# Designing a minibinder for N5-carboxyaminoimidazole ribonucleotide mutase

The target is bacterial N5-carboxyaminoimidazole ribonucleotide mutase.

Target sequence: MKAAIIMGSTSDLPKVEPAVGILKDYGVEVKVRCLSAHRAHEGLSSFINECNEDGTEVIITAAGMAAALPGVVASQTVLPVIGVPLSGSVLDGMDALMSIVQMPSGIPVATVAINGAKNAAYLALQIMAVSHEDVRAKLKAERKEMEENAMKTNEEVMAKFQ

Starting binder: SAEEKDLAEMQETLDAFDEAGELVLDSLKEGIRKNGGDPEGEAFKKFRREARASRARNRKLLLALIRAHVRAKKAARQ

Structure prediction before any mutation:
Amino acid sequence: MKAAIIMGSTSDLPKVEPAVGILKDYGVEVKVRCLSAHRAHEGLSSFINECNEDGTEVIITAAGMAAALPGVVASQTVLPVIGVPLSGSVLDGMDALMSIVQMPSGIPVATVAINGAKNAAYLALQIMAVSHEDVRAKLKAERKEMEENAMKTNEEVMAKFQ
Amino acid sequence: SAEEKDLAEMQETLDAFDEAGELVLDSLKEGIRKNGGDPEGEAFKKFRREARASRARNRKLLLALIRAHVRAKKAARQ
Repeated sequence: MKAAIIMGSTSDLPKVEPAVGILKDYGVEVKVRCLSAHRAHEGLSSFINECNEDGTEVIITAAGMAAALPGVVASQTVLPVIGVPLSGSVLDGMDALMSIVQMPSGIPVATVAINGAKNAAYLALQIMAVSHEDVRAKLKAERKEMEENAMKTNEEVMAKFQ
Repeated sequence: SAEEKDLAEMQETLDAFDEAGELVLDSLKEGIRKNGGDPEGEAFKKFRREARASRARNRKLLLALIRAHVRAKKAARQ
């Protein structure tokens, strides 16, 4: 199983790293690239073509400000593209969100919350879980663990106020 | 002045939004060319026209958000 993560600037790396960790924990091979849609167009196109041919199943794109990167990637592939708007601009990522989510019909970007790299990874895993039963099982197990931890927390609060 | 900085940031945000939209269209046009399609064909021209119209509508929403943000900053300075 392969996924790609593309960021437009190395300053984005700390916000993207949690997604890499989640995907690796699920046994996904992660290809990470820093390729600007403006400054590295040829390198970006070459990498997207590699993803189209090498069994990559999903591409996560993270960008702030004008956030052209997710749309540019989506225009060059039929693979699912997930967009992560990043904060740091004057509108704290609302401009990035608007640039990413407003794609013309036919070329979608599946967009998560501002700085939502973790949920971009979970969405990528959900896409792969359609054809990968081991991923589906791991996602179900994690959901069960979350429920168990929530009930434990409730029990602790109840015990405190008896 | 603080007002001049706010206006400049607003214009920069709008210009970047427009530029990002055009970059997506440029990328799509190049992809059509590489796949043996007609990048000057009526299908692409219609799509580009519709995409630009949609972006113009979304630009109005972004502008309203920017104006609200600038008003909040101005109020906080008083």

All structures and binding outcomes here are computer predictions, not measurements.

## Trial 1: Position 24

The binder gets threonine in place of Val24, which sits on its first helix against the target's Gly71. The change is predicted to be harmless but brings no gain, so the starting design remains the running best. Thr24 keeps that contact and also reaches the target's Met103. Threonine is branched and sized much like valine, so it probably fills the same space.

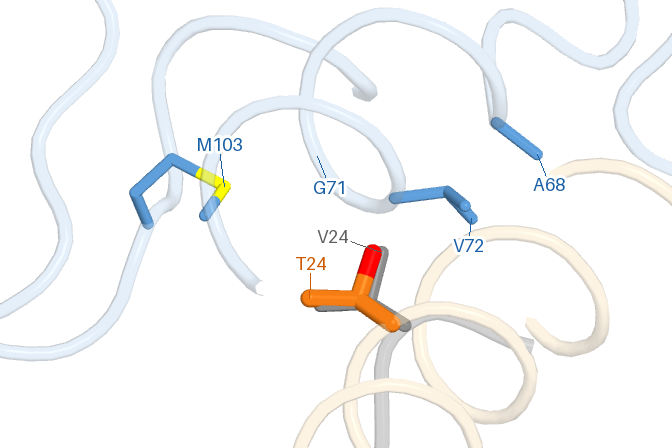
Threonine (orange) in place of binder Val24 (gray), with target Ala68, Gly71, Val72 and Met103 in blue. Throughout, dashed lines are the polar contacts of just the one model drawn; the description keeps to bonds found in a majority of the models.

## Trial 2: Position 20

Next comes leucine in place of Ala20, a first-helix residue resting on the target's Ala66 and Ala68. This is predicted to diminish binding sharply, and alanine stays. No reliable bound arrangement emerges, so there are no new contacts to inspect. The likely trouble is too little room for leucine.

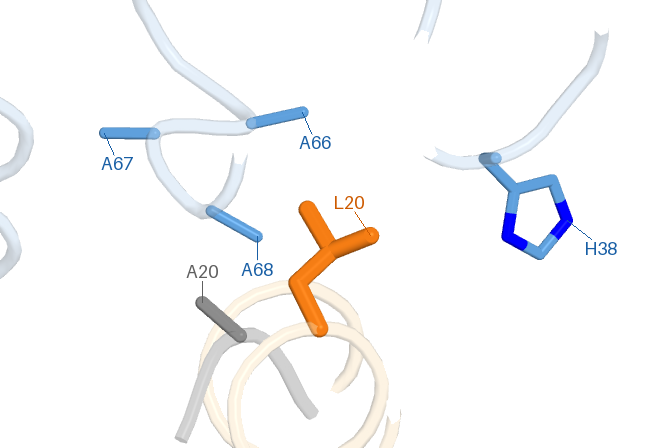
Leucine in place of binder Ala20, with target His38, Ala66, Ala67 and Ala68.

## Trial 3: Positions 65 and 69

The second helix takes isoleucine in place of Leu65 and tyrosine in place of His69. Leu65 touches the target's Met94, while His69 lies against target Val90 and Leu91 and hydrogen-bonds to the Val90 backbone. Predicted binding is about the same, and neither change is kept. Tyr69 reproduces histidine's contacts, plausibly as another ring with a hydrogen-bond donor. Ile65 only grazes Met94, suggesting that this contact matters little.

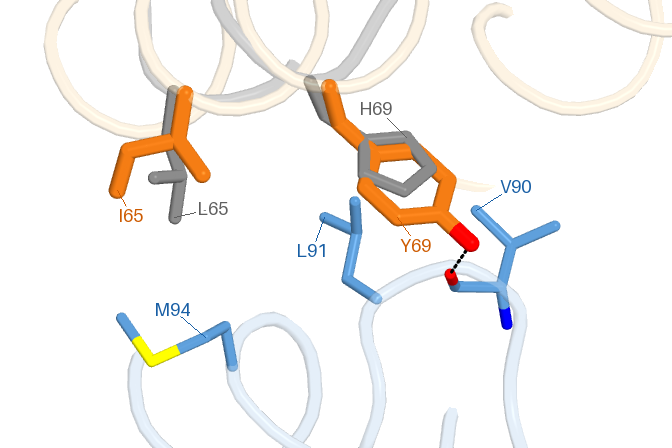
Isoleucine and tyrosine in place of binder Leu65 and His69, with target Val90, Leu91 and Met94.

## Trial 4: Positions 23 and 24

This trial combines glutamate in place of Leu23 with threonine in place of Val24. On the target, the leucine covers Ala37, His38, Ala68 and Val72, and the valine meets Gly71. The variant is expected to be a weaker binder and is dropped.

Glu23 hydrogen-bonds to His38 but keeps its packing only with Ala68. Thr24 behaves as it did alone, which points to glutamate as the cause. A hydrogen bond probably cannot repay the cost of putting a charge on this largely nonpolar patch.

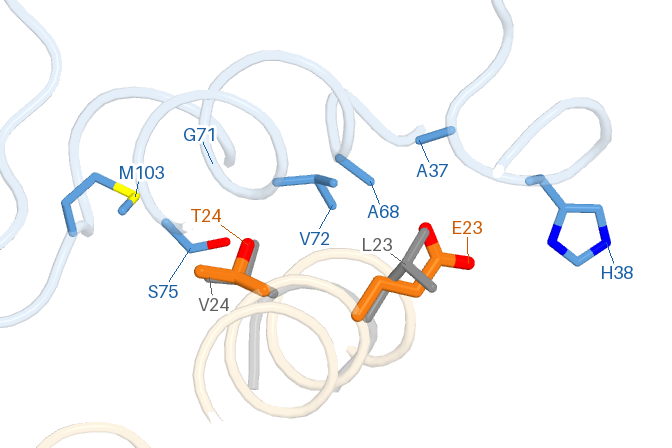
Glutamate and threonine in place of binder Leu23 and Val24, with target residues including His38, Ala68, Gly71 and Val72.

## Trial 5: Positions 20 and 69

Serine goes in place of Ala20, beside target Ala66 and Ala68, and tyrosine in place of His69, beside target Val90 and Leu91. The pair is predicted to be neutral, and the running best stands. Ser20 keeps alanine's contacts and hydrogen-bonds to the Ala66 backbone, apparently small enough to fit where leucine could not. Tyr69 keeps the packing but lacks the backbone bond this time, and binder Ile66 gains contact with Leu91.

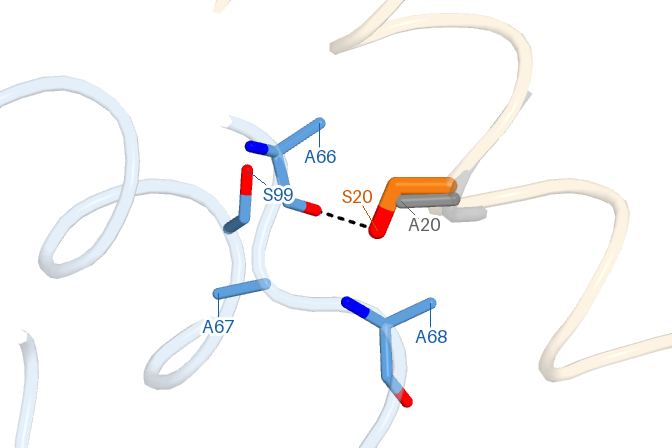
Serine in place of binder Ala20, with target Ala66, Ala67, Ala68 and Ser99.

## Trial 6: Positions 28 and 65

Here the binder has lysine in place of Leu28, which touches target Ile107, and arginine in place of Leu65, which touches target Met94. Binding is expected to hold roughly steady, and neither is carried forward.

Lys28 still lies on Ile107, while Arg65 only brushes target Leu91 and Met94. Hydrogen bonds appear from binder Ser27 and Asn58 to the backbones of target Val72 and Met98, respectively, and from binder Arg55 to target Ser99. Both changed positions may be exposed enough to leave a charged tip in water.

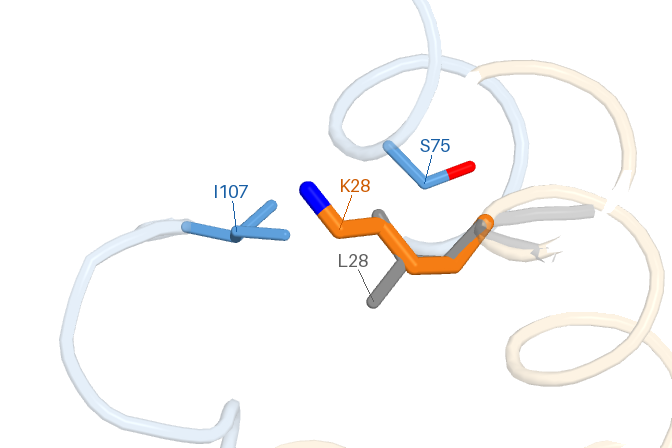
Lysine in place of binder Leu28, with target Ser75 and Ile107.

## Trial 7: Positions 19 and 27

The first helix receives leucine in place of Glu19 and aspartate in place of Ser27. Glu19 skims the target's His38, while Ser27 rests on target Val72 and hydrogen-bonds to Ser75 and Gln76. Together the changes are predicted to be harmful, so both are discarded.

Leu19 settles on His38, but binder Leu23 loses that contact. Asp27 bonds to target His41 and Gln76, giving up Val72 and Ser75. A small neutral hydroxyl may suit this spot better than a charge, though either change could be responsible.

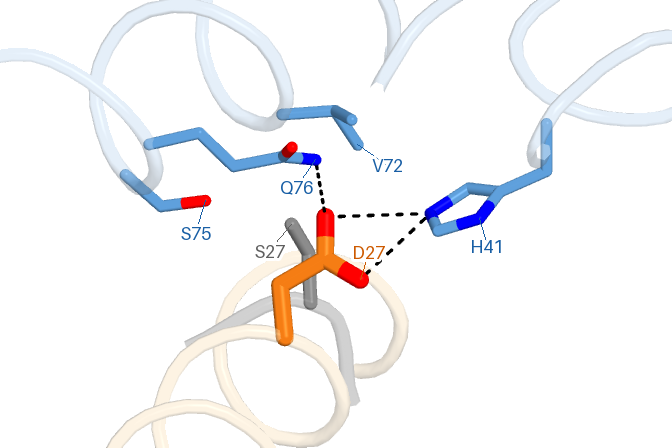
Aspartate in place of binder Ser27, with target His41, Val72, Ser75 and Gln76.

## Trial 8: Position 62

The change is serine in place of Leu62, a second-helix residue in light contact with target Leu91, Asp95 and Met98. The result is expected to be a much weaker binder and is not kept. The model cannot place it on the target with confidence. Leucine's faint contacts do not explain so large a loss. It may also brace the binder's helices, which small, polar serine would do poorly.

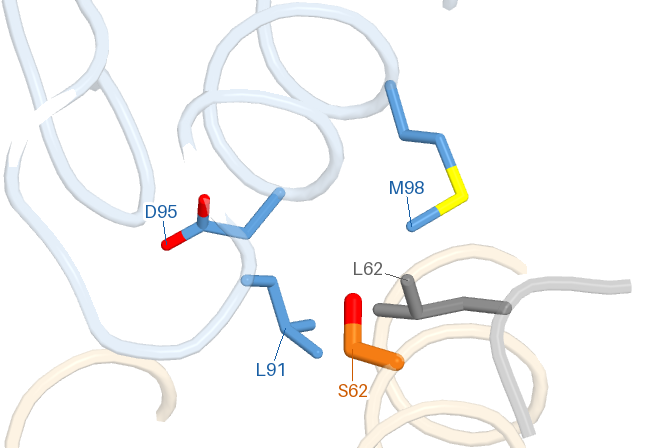
Serine in place of binder Leu62, with target Leu91, Asp95 and Met98.

## Trial 9: Position 54

Glycine goes in place of Ser54, a second-helix residue with no consistent target contact. This is predicted to boost binding greatly, and the variant becomes the running best.

Gly54 itself only grazes target Gln102. However, binder Glu50 gains hydrogen bonds to the side chain and backbone of target Ser105, and binder Asn58 bonds to the backbone of target Met98. Glycine usually destabilizes a helix, but removing the side chain here may let the helix sit closer to the target.

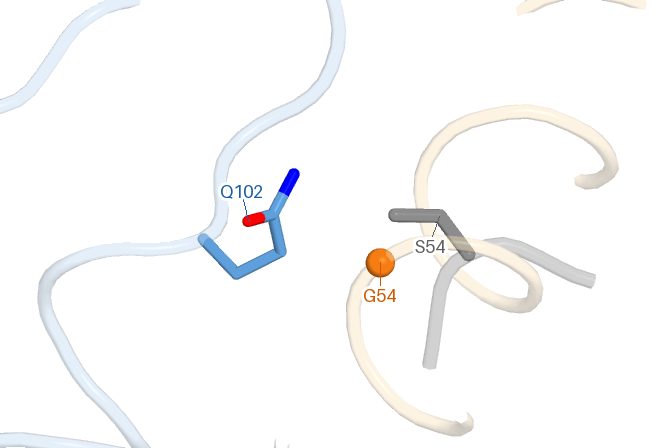
Glycine in place of binder Ser54, with target Gln102.

## Trial 10: Position 17

With Gly54 retained, the first helix takes serine in place of Phe17, whose ring lies on target Met98 and Ser99. The change is predicted to be very harmful, so phenylalanine stays.

Ser17 hydrogen-bonds to Ser99, and binder Met10 and Thr13 pick up contacts. Meanwhile binder Leu23 leaves target Ala68, binder Val24 leaves target Met103, and binder Glu50 loses its bond to the side chain of target Ser105. The ring probably both buries nonpolar surface and seats the binder.

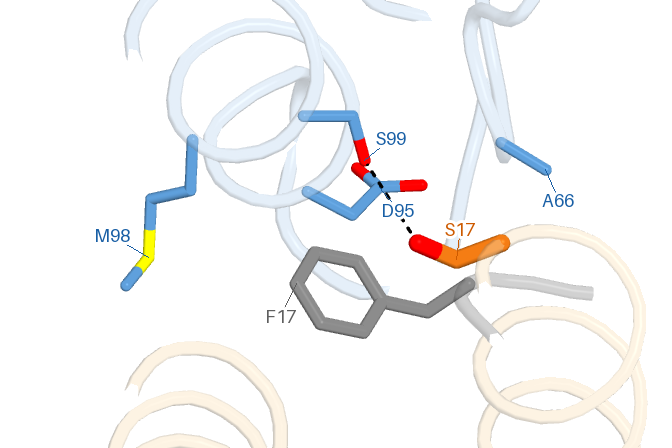
Serine in place of binder Phe17, with target Ala66, Asp95, Met98 and Ser99.

## Trial 11: Positions 31 and 58

This trial puts threonine in place of Gly31 and methionine in place of Asn58. Gly31 scarcely reaches target Ser75, while Asn58 touches target Met98 and bonds to its backbone. The pair is predicted to be helpful, and both join the running best.

Thr31 hydrogen-bonds to the Ser75 backbone. Met58 gives up asparagine's bond and lies across target Met98 and Gln102, while binder Leu61 loses contact with Met98. The gain could come from the new bond, the nonpolar packing or both.

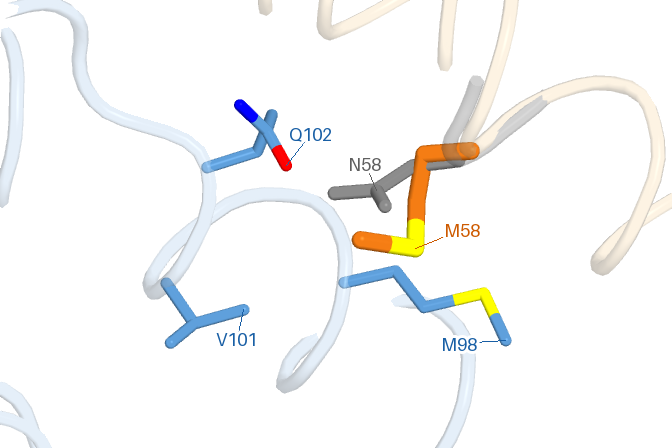
Methionine in place of binder Asn58, with target Met98, Val101 and Gln102.

## Trial 12: Positions 17 and 47

Arginine goes in place of Phe17, which covers target Met98 and Ser99, and leucine in place of Phe47, which covers target Pro104 and Ile107. A far weaker binder is expected, and both rings are retained. Arg17 makes only glancing contacts, and Leu47 holds Pro104 but loses Ile107. The loss fits the earlier result with serine at position 17, although leucine's share cannot be separated out.

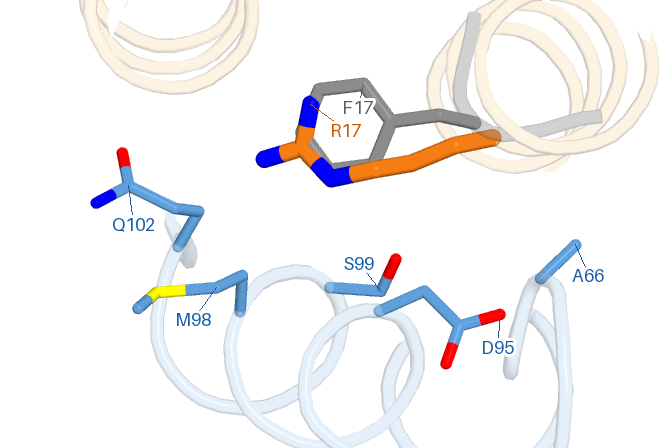
Arginine in place of binder Phe17, with target Ala66, Asp95, Met98, Ser99 and Gln102.

## Trial 13: Position 24

Now the binder has alanine in place of Val24, which in the running best touches target Gly71 and Met103. This is predicted to diminish binding severely, so valine remains. Ala24 still meets Gly71 but falls short of Met103. Since threonine was tolerated and reached both, filling the space seems to matter more than being strictly nonpolar.

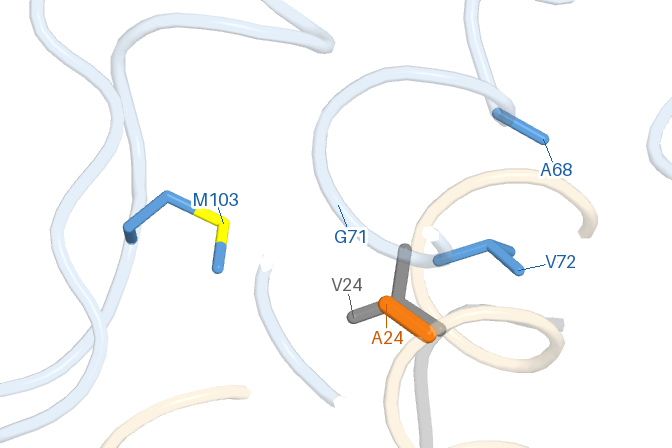
Alanine in place of binder Val24, with target Ala68, Gly71, Val72 and Met103.

## Trial 14: Positions 50 and 57

The second helix gets aspartate in place of Glu50 and glutamate in place of Arg57. Glu50 touches target Pro104 and bonds to the Ser105 backbone, and Arg57 brushes target Gln102. The changes are predicted to be harmless without helping, and are not adopted. Neither new residue keeps a steady target contact. Glu50's interactions therefore look dispensable, perhaps because water can replace an exposed hydrogen bond.

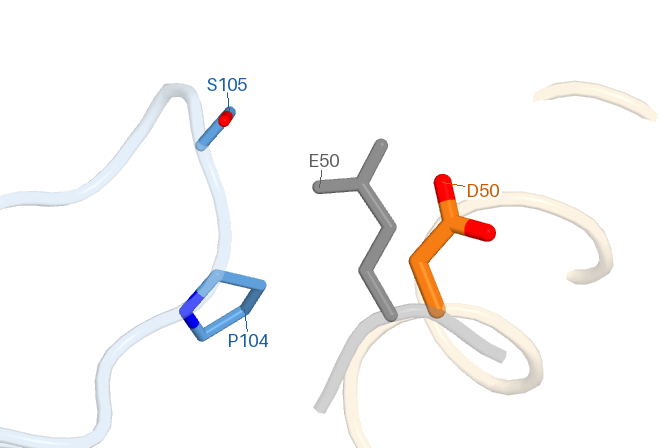
Aspartate in place of binder Glu50, with target Pro104 and Ser105.

## Trial 15: Positions 23 and 66

Methionine in place of Leu23 is paired with leucine in place of Ile66. Leu23 contacts target Ala37, His38, Ala68 and Val72, and Ile66 contacts target Leu91. The variant is expected to be a stronger binder and takes over as the running best.

Met23 keeps those partners except Val72, and Leu66 stays on Leu91. Binder Leu62 and Leu65 lose their packing with target Leu91 and Met94, respectively. These contacts do not explain the gain, though one or both new side chains may fit the surface more comfortably.

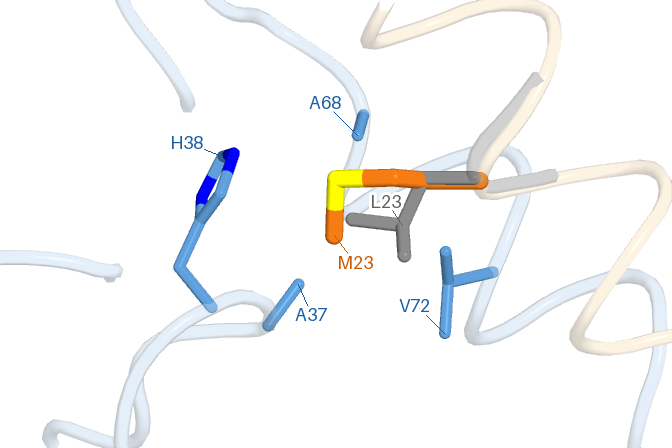
Methionine in place of binder Leu23, with target Ala37, His38, Ala68 and Val72.

## Trial 16: Positions 28 and 58

The binder takes glutamate in place of Leu28, which touches target Ser75 and Ile107, and alanine in place of Met58, which touches target Met98 and Gln102. Predicted binding hardly moves, leaving the running best as it is. Glu28 keeps only Ile107, Ala58 still reaches both partners, and binder Glu50 gains a bond to the side chain of target Ser105. Unless the changes offset each other, position 58 does not seem to need methionine's length.

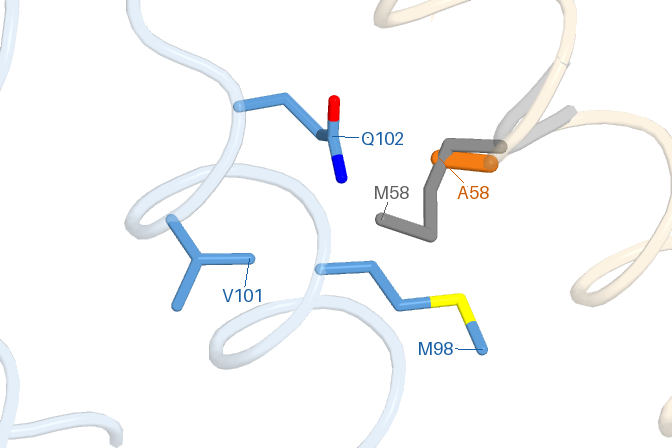
Alanine in place of binder Met58, with target Met98, Val101 and Gln102.

## Trial 17: Positions 54 and 66

Asparagine goes in place of Gly54, which grazes target Gln102, and arginine in place of Leu66, which rests on target Leu91. The combination is predicted to diminish binding greatly and is rejected.

Asn54 only skims target Gln102 and Met103, and Arg66 nearly loses Leu91, although binder Glu50 and Leu61 gain contacts. Asparagine may crowd a close approach, or arginine's charge may suit Leu91 poorly. This trial cannot tell the two apart.

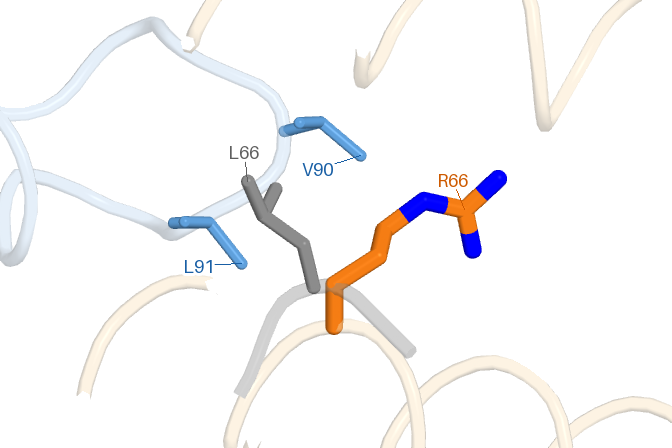
Arginine in place of binder Leu66, with target Val90 and Leu91.

## The best design and what the predictions favor

The best design comes from trial 15 and is expected to be a much stronger binder than the start. It carries methionine in place of Leu23, threonine in place of Gly31, glycine in place of Ser54, methionine in place of Asn58 and leucine in place of Ile66.

Final binder: SAEEKDLAEMQETLDAFDEAGEMVLDSLKETIRKNGGDPEGEAFKKFRREARAGRARMRKLLLALLRAHVRAKKAARQ

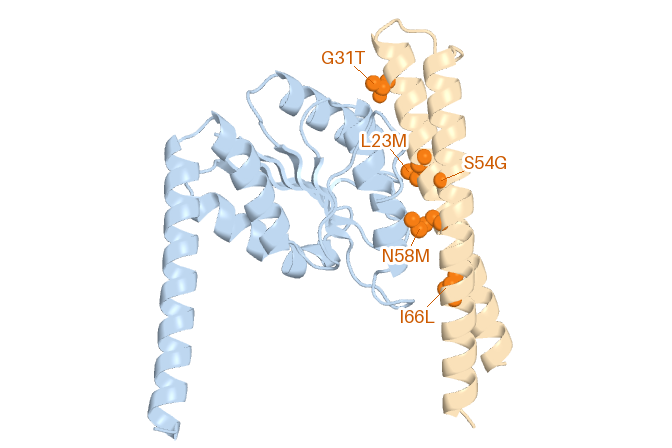
The final complex, with the target pale blue, the binder pale orange and side chains that differ from the start as orange spheres.

On the binder's first helix, the predictions favor side chains sized to a mostly nonpolar surface. That means phenylalanine at 17 over target Met98 and Ser99, a small residue at 20 beside target Ala66, methionine or leucine at 23 near target Ala37 and His38, and a valine-sized residue at 24 reaching target Gly71 and Met103. Neutral hydroxyls at 27 and 31 supply hydrogen bonds around target Ser75 and Gln76.

On the second helix, they favor glycine at 54, the clearest single gain, and leucine at 62. The best design also has phenylalanine at 47 on target Pro104 and Ile107, a nonpolar residue at 58 on target Met98, and leucine at 66 on target Leu91, though these positions were changed only in pairs. Binder positions 28, 50, 57, 65 and 69 appear more forgiving.

The predictions argue against adding bulk at 20 or 54, shrinking 24, and putting polar residues at 17 or 62. Charge is probably best avoided at 23 and, less certainly, at 27 and 66. A new hydrogen bond is unlikely to make up for lost packing at the center of this interface.